# Side-chain swaps in a minibinder against dihydrofolate reductase

The starting design was a 90-residue helical minibinder, modelled against dihydrofolate reductase from the Rhizobium/Agrobacterium group. Every structure and binding verdict here came from computation, not experiment.

Target sequence: MNLTLMAAADLEWGIGAAGALPWHVPEDLKHFKARTMGKTVVMGRRTVDTLPSSLPGRRILTLTRHPRGSDETHLPGLLGHVAGTEDEVIVAGGGEVYSLLLPYCTRAEITRIKGVYPCDTHLVDLSKHGWTLIGSEPLSEISNIEQWTRA

Starting binder sequence: MIDLDDIRLPDGRPISEVAEEIFREQAEERFRARYGRPPTEKELRYLFRRLAARAAAPEHREKFRSGRATEEDIRELARQILDDYDLLFA

The predicted pose of the binder on its target:
């Protein structure tokens, strides 16, 4: 199963504030675009509804309890899709989707923001939920990209 | 989170009103130059929500909460938000 969680999180695992990122890290936006190009990106309904348009070059698949089209799926449908392909599928939020899909992810790429921001949505602390940090590289003056795997 | 309706510039104008004018001006200029059209209302709401989140960040929060933020501060945040938009959606 090739399901990768991608998120940016501050030092307290905050991932967003009222549907937006409170930090300014354009390097992470470039990283996200490069990592997701040509791939299926899974998002929750609320996250998709806040986007002003589609993401060029990516297929957005909305995770919802009541799918109504080919670009939407429920959890069993998503898991069947991921099991049926070797292509990488990226989980890109929001918070409820991260919580629901984390048990099925085999890798996590976390942009760690060197600070604490006024977030209202958080990812769990991966180190306390069976994940191991296996790499960290600088991304900007205030961020690193962390690679995590399930132990 | 900062509610832009609750914060005033030094001259007493609500930041939300000033920010809306600045965003409409800068976004229209940027969208016409980059995309050949003005932004839609949905695009404007997306951009404006980002301003509220950025103003609440630790590096900006005190200036905005204290009423010392200026039009130039708002224009700089708007420029950054529009640059980020182009990275994600262009």

On binder helix 2, R49, R50 and R54 lay along the target loop from A18 to H24, while K42, E43 and Y46 met target P52. On helix 4, binder Q80 and D84 faced target H24, L87 and L88 rested on the target helix around L29, and Y85 and F89 reached target P52. In the binder's loops, M1 touched target A17 and A18, and A57 and P58 touched target Y117.

Each step made several swaps in the parent sequence, meaning the best design so far, and was compared with it. Swaps always name binder residues.

## Step 1: R49M + R50L + F89T

With R49M + R50L + F89T, predicted binding was much weaker. Both arginines had hydrogen-bonded to the target backbone, at A18 and G19, which methionine and leucine side chains cannot do. F89 had packed against target L51, P52 and L55, whereas the small threonine only grazed L55 and P56. Either loss could have mattered, and the parent sequence stayed.

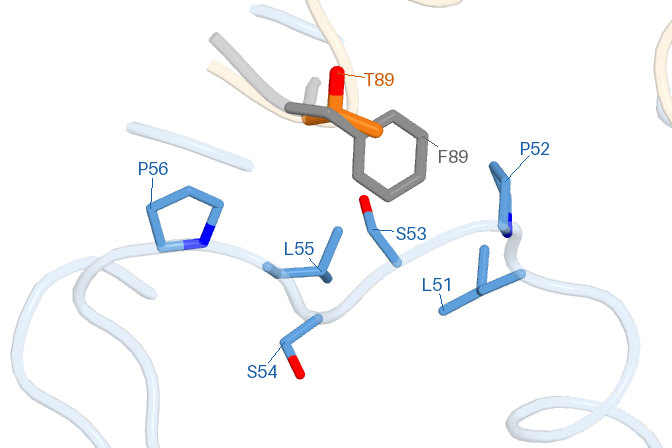
F89T beside target L51, P52, L55 and P56, with the old side chain gray, the new one orange and target residues blue. Here and below, any dashes link polar atoms that lie close in one sampled model; only those that persist from model to model count as bonds in the text.

## Step 2: R49L + R54Y + L87Q

R49L + R54Y + L87Q greatly reduced predicted binding and was dropped. Leucine at 49 still touched the target loop but lost the hydrogen bond to A18. Binder Y54 gained a bond to target H24, and binder Q87 bonded to the backbone of target P26, where leucine had packed. The new bonds may have been poor compensation for losing the arginines and a nonpolar contact.

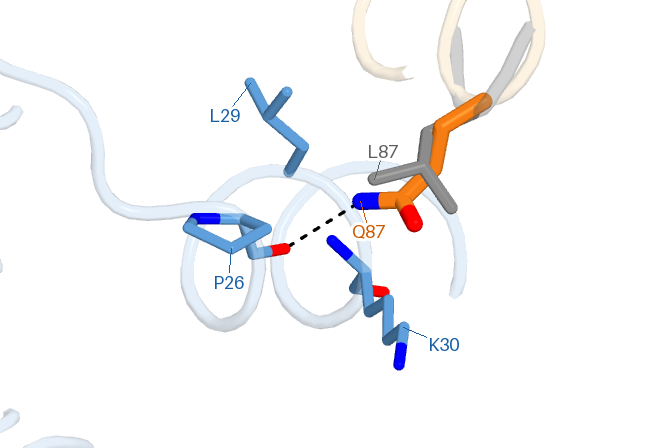
L87Q next to target P26, L29 and K30.

## Step 3: E43V + A56I + D84Q

Predicted binding was weaker after E43V + A56I + D84Q, so the parent sequence stood. Locally little was lost: valine stayed on target P52, isoleucine reached target P118, and glutamine kept the hydrogen bond to target H24. However, binder R49 lost its bond to target A18, perhaps because added bulk shifted helix 2.

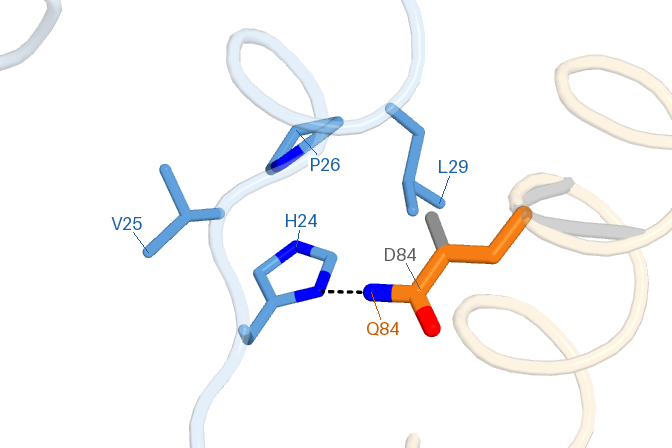
D84Q with target H24, P26 and L29.

## Step 4: Y46F + Q80A + L87H

Y46F + Q80A + L87H made predicted binding far weaker and was discarded. Binder Y46 had rested on target P52, Q80 on target H24, and L87 on target P26, L29 and K30. The variant could not be placed reliably on the target, so there were no new contacts to show which swap was responsible.

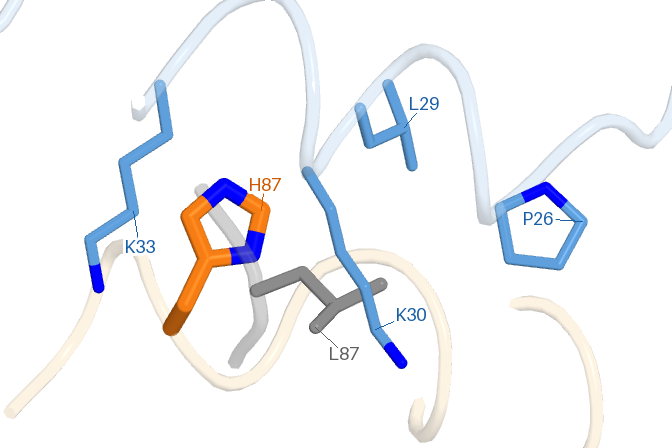
L87H and target P26, L29, K30 and K33.

## Step 5: Q80D + D84Y + L88H

For Q80D + D84Y + L88H, predicted binding was reduced, and the swaps were not kept. The shorter aspartate at 80 scarcely reached target H24. Tyrosine at 84 spread over target H24, P26 and L29 but gave up the bond to H24, while histidine at 88 stayed on L29. A looser hold on H24 may have contributed, as may binder R49 losing its bond to target A18.

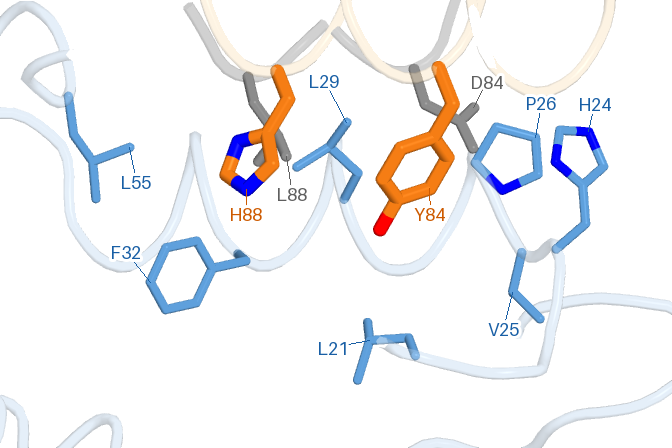
D84Y and L88H near target H24, P26, L29 and F32.

## Step 6: A56G + L88Q + A90G

A56G + L88Q + A90G improved predicted binding and became the parent sequence. Glutamine kept leucine's contact with target L29 while adding a polar tip. Glycine at 56 remained marginal to target P118, and the terminal glycine lost a backbone bond to target K33.

Binder A53 now packed on target A20, and binder R50 bonded to the backbone of target L21 and W23. Helix 2 may have settled closer, although those R50 bonds had also appeared in step 5 and were evidently not enough alone.

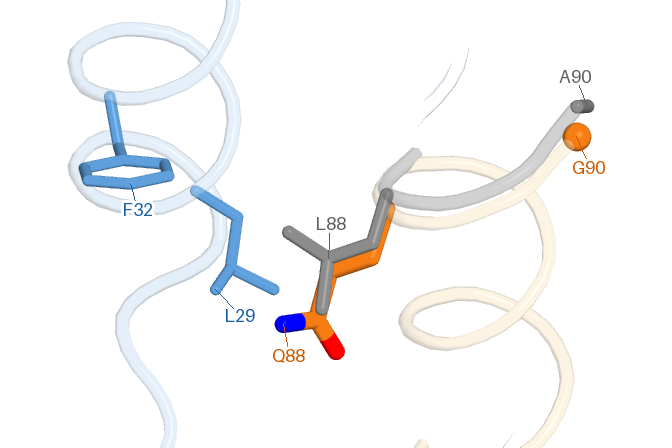
L88Q and A90G with target L29 and F32.

## Step 7: I7A + R24E + E43D

Predicted binding was stronger with I7A + R24E + E43D, and all three were carried forward. Binder positions 7 and 24 had no consistent target contact before or after, and shortening 43 to aspartate largely withdrew it from target P52. These contacts did not explain the gain, which might have come from a change in the binder's own packing or charge.

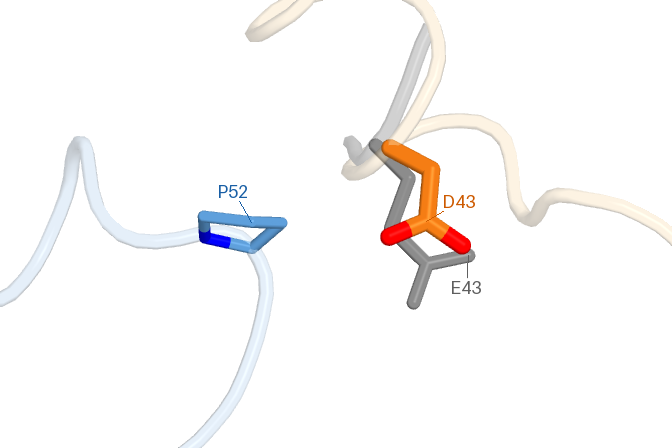
E43D beside target P52.

## Step 8: I22V + L44F + D84N

I22V + L44F + D84N left predicted binding essentially unchanged and was not adopted. Binder positions 22 and 44 stayed out of the interface. Asparagine, close to aspartate in size but neutral, kept the packing on target L29 without the hydrogen bond to target H24, which suggested that this bond was dispensable.

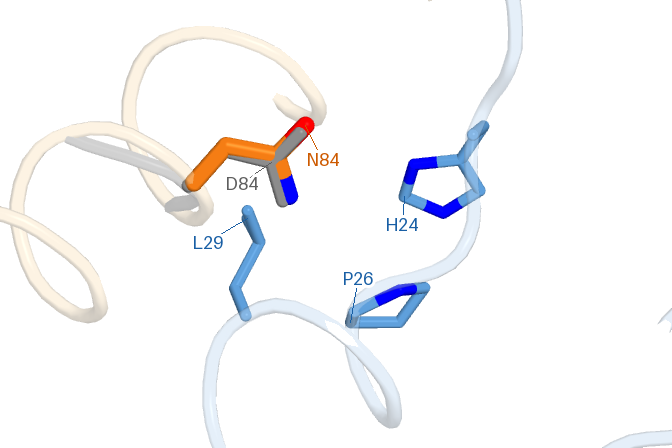
D84N among target H24, P26 and L29.

## Step 9: M1A + Q88Y + F89L

M1A + Q88Y + F89L gave weaker predicted binding, leaving the parent sequence in place. Alanine hardly reached target A17 and A18, where methionine had packed. Tyrosine at 88 added contact with target L55 and a backbone bond to target R58, but leucine at 89 left target L51, P52 and L55 for P56. As in step 1, the phenyl ring's coverage of that nonpolar patch seemed hard to replace.

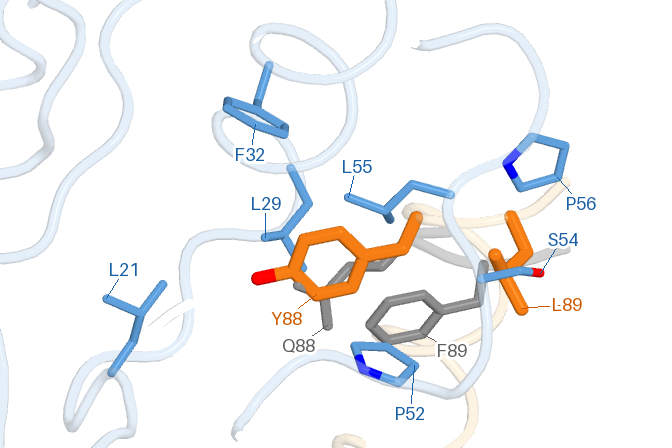
Q88Y and F89L with target L29, P52, L55 and P56.

## Step 10: M1W + K42G + F89M

M1W + K42G + F89M reduced predicted binding and was set aside. Tryptophan reproduced the contacts of binder M1. Glycine lost the lysine's packing on target P52 and its bond to the backbone of target L51. Methionine at 89 held target P52 and L55 and reached P56, but missed L51. Both of these swaps loosened the hold on L51, a plausible cause.

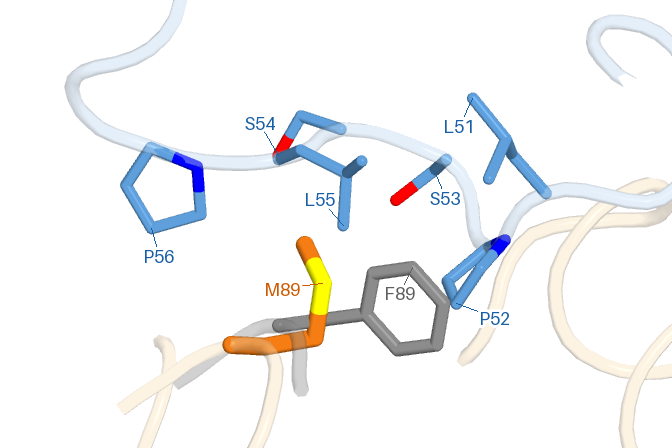
F89M against target L51, P52, L55 and P56.

## Step 11: D84L + Y85N + Q88N

Predicted binding was sharply reduced by D84L + Y85N + Q88N, which was rejected. Binder D84 had bonded to target H24, Y85 had packed on target P52, and Q88 on target L29. No dependable bound arrangement emerged. Changing three neighbours on helix 4, including an aromatic residue, may have undermined that face, but their effects could not be separated.

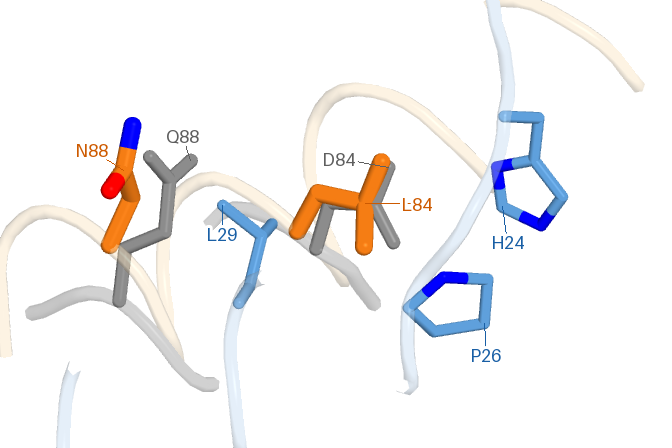
D84L and Q88N with target H24, P26 and L29.

## Step 12: K42V + R49N + A57G

With K42V + R49N + A57G, predicted binding was weaker, and the parent sequence was retained. In that parent, binder R49 packed on target G19, A20 and T50 and bonded to the T50 backbone, bridging two stretches of the target. The shorter asparagine bonded only to target A18. Valine at 42 kept target P52 but lost the bond to L51, and glycine at 57 only brushed target Y117. The long basic side chains probably offered reach that their replacements lacked.

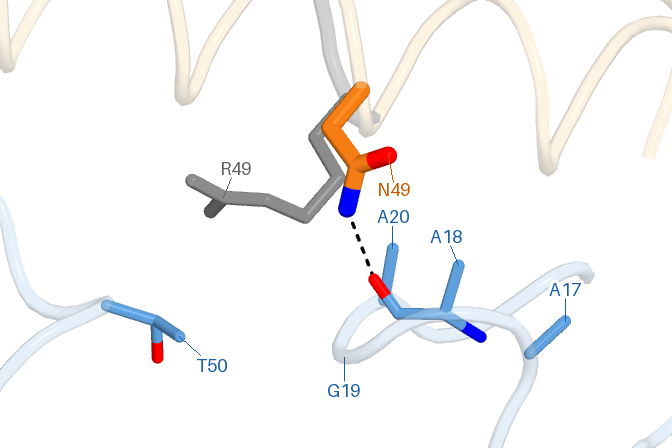
R49N beside target A18, G19, A20 and T50.

## Step 13: R54L + E59L + Q88S

R54L + E59L + Q88S left predicted binding about the same, so the parent sequence stayed. Leucine at 54 lost arginine's bond to the backbone of target P22 but packed along P22, W23 and H24, suggesting that aliphatic contact could suffice there. Position 59 gave up a faint contact with target Y117. Serine at 88 barely reached target L29, so close packing from that position appeared optional.

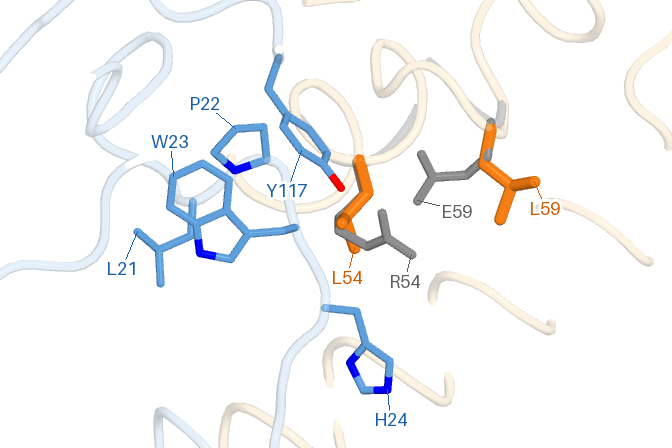
R54L and E59L with target P22, W23, H24 and Y117.

## Step 14: M1V + D43Y + Q80S

After M1V + D43Y + Q80S, predicted binding was reduced, and none was kept. Valine preserved the contact with target A17 and A18, and tyrosine, like aspartate, only skimmed target P52. Serine at 80 fell short of target H24, while binder R50 and R54 lost backbone bonds to target W23 and P22. Glutamine's length may have helped keep this loop seated.

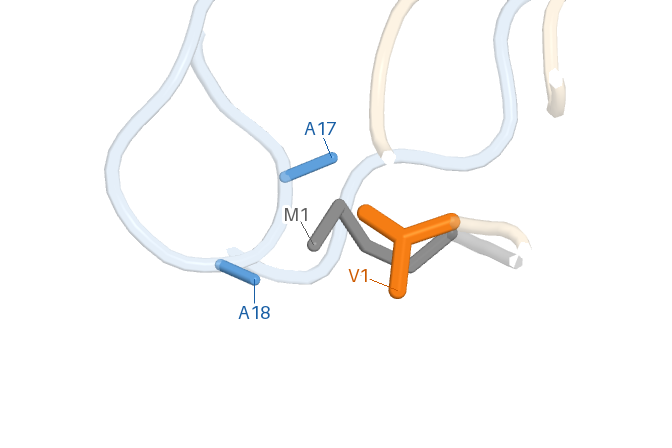
M1V next to target A17 and A18.

## Step 15: R54F + A57V + Q88F

Predicted binding was far weaker for R54F + A57V + Q88F, and the parent sequence held. Phenylalanine at 54 kept target H24 but lost W23 and the bond to P22. Valine at 57 moved from target Y117 to P22. Phenylalanine at 88 extended from target L29 to F32 and L55, yet binder R50 and A53 lost contacts with the target loop. Together with steps 2 and 13, this hinted that position 54 tolerated an aliphatic chain better than a ring.

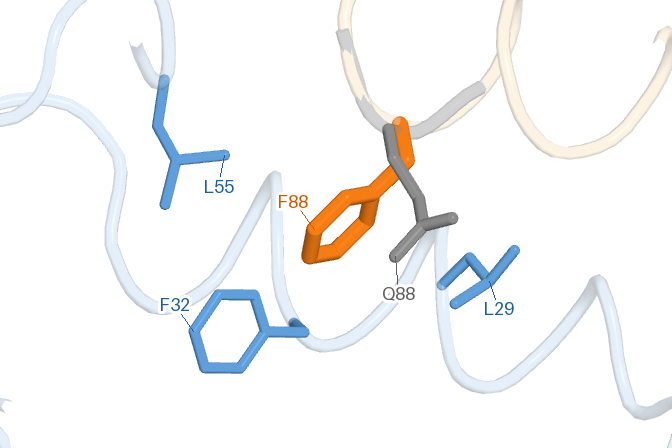
Q88F among target L29, F32 and L55.

## Step 16: R50L + L87E + Q88W

R50L + L87E + Q88W produced weaker predicted binding and was not carried forward. Glutamate at 87 formed a salt bridge with target K33 but left P26, and tryptophan at 88 added target F32 and L55. Leucine at 50 packed on target A20 but could not supply arginine's bonds to the L21 and W23 backbone. That loss may have outweighed the additions.

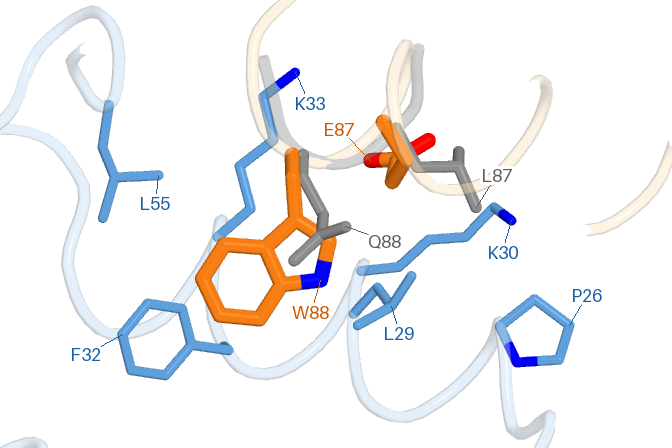
Q88W and L87E with target P26, L29, K30, F32, K33 and L55.

## Step 17: D43E + D84G + Q88L

D43E + D84G + Q88L reduced predicted binding and was dropped. Restoring glutamate at 43 recovered packing on target P52. Glycine at 84 lost target H24 and most of its contact with L29, and leucine at 88 now sat on target F32 instead of L29. Thinner coverage of L29, or glycine destabilizing helix 4, could have accounted for the result.

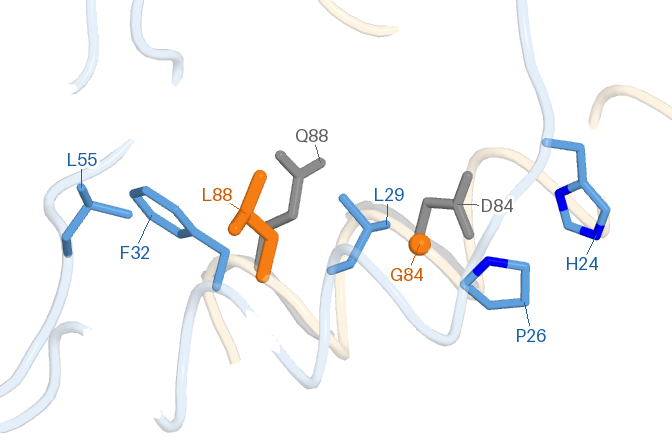
Q88L and D84G near target H24, L29 and F32.

## The final design

The best design came from step 7 and carried I7A + R24E + E43D + A56G + L88Q + A90G. Its predicted binding was much stronger than the starting design's, with a confidently modelled interface.

Final binder sequence: MIDLDDARLPDGRPISEVAEEIFEEQAEERFRARYGRPPTEKDLRYLFRRLAARAGAPEHREKFRSGRATEEDIRELARQILDDYDLQFG

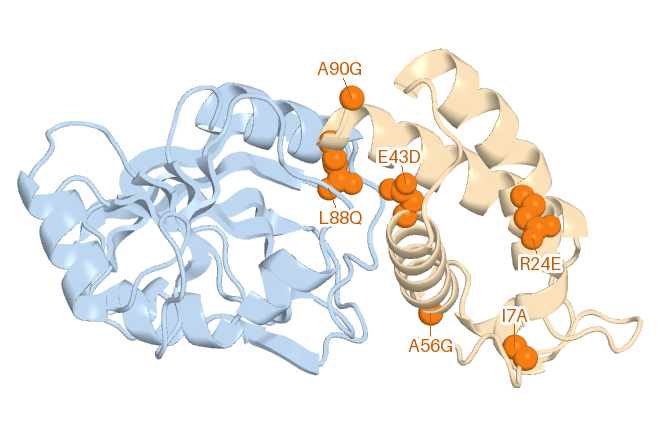
The final complex, with the target pale blue, the binder pale orange and side chains that differ from the start as orange spheres.

## What the predictions favored for this target

Because swaps came in groups, these preferences were inferences. The predictions favored long hydrogen-bond donors against the target's backbone: binder K42 at target L51, R49 at target T50, and R50 at target L21 and W23. Beside them, small residues at binder 53, 56 and 57 suited the fit, and position 54 accepted arginine or leucine along target P22 to H24.

Nonpolar packing supplied much of the rest, with binder Y46, Y85 and F89 around target P52, and binder L87 on target P26, L29 and K30. Near target H24 and L29, the predictions favored glutamine at binder 80, aspartate or asparagine at 84, and glutamine or possibly serine at 88.

The changes to avoid, on this computed evidence, were replacing the basic residues at binder 42, 49 and 50, shortening Q80, substituting L87 or F89, and placing aromatic rings at 54 or 88. Extra contact with target F32 and L55 never came with stronger predicted binding.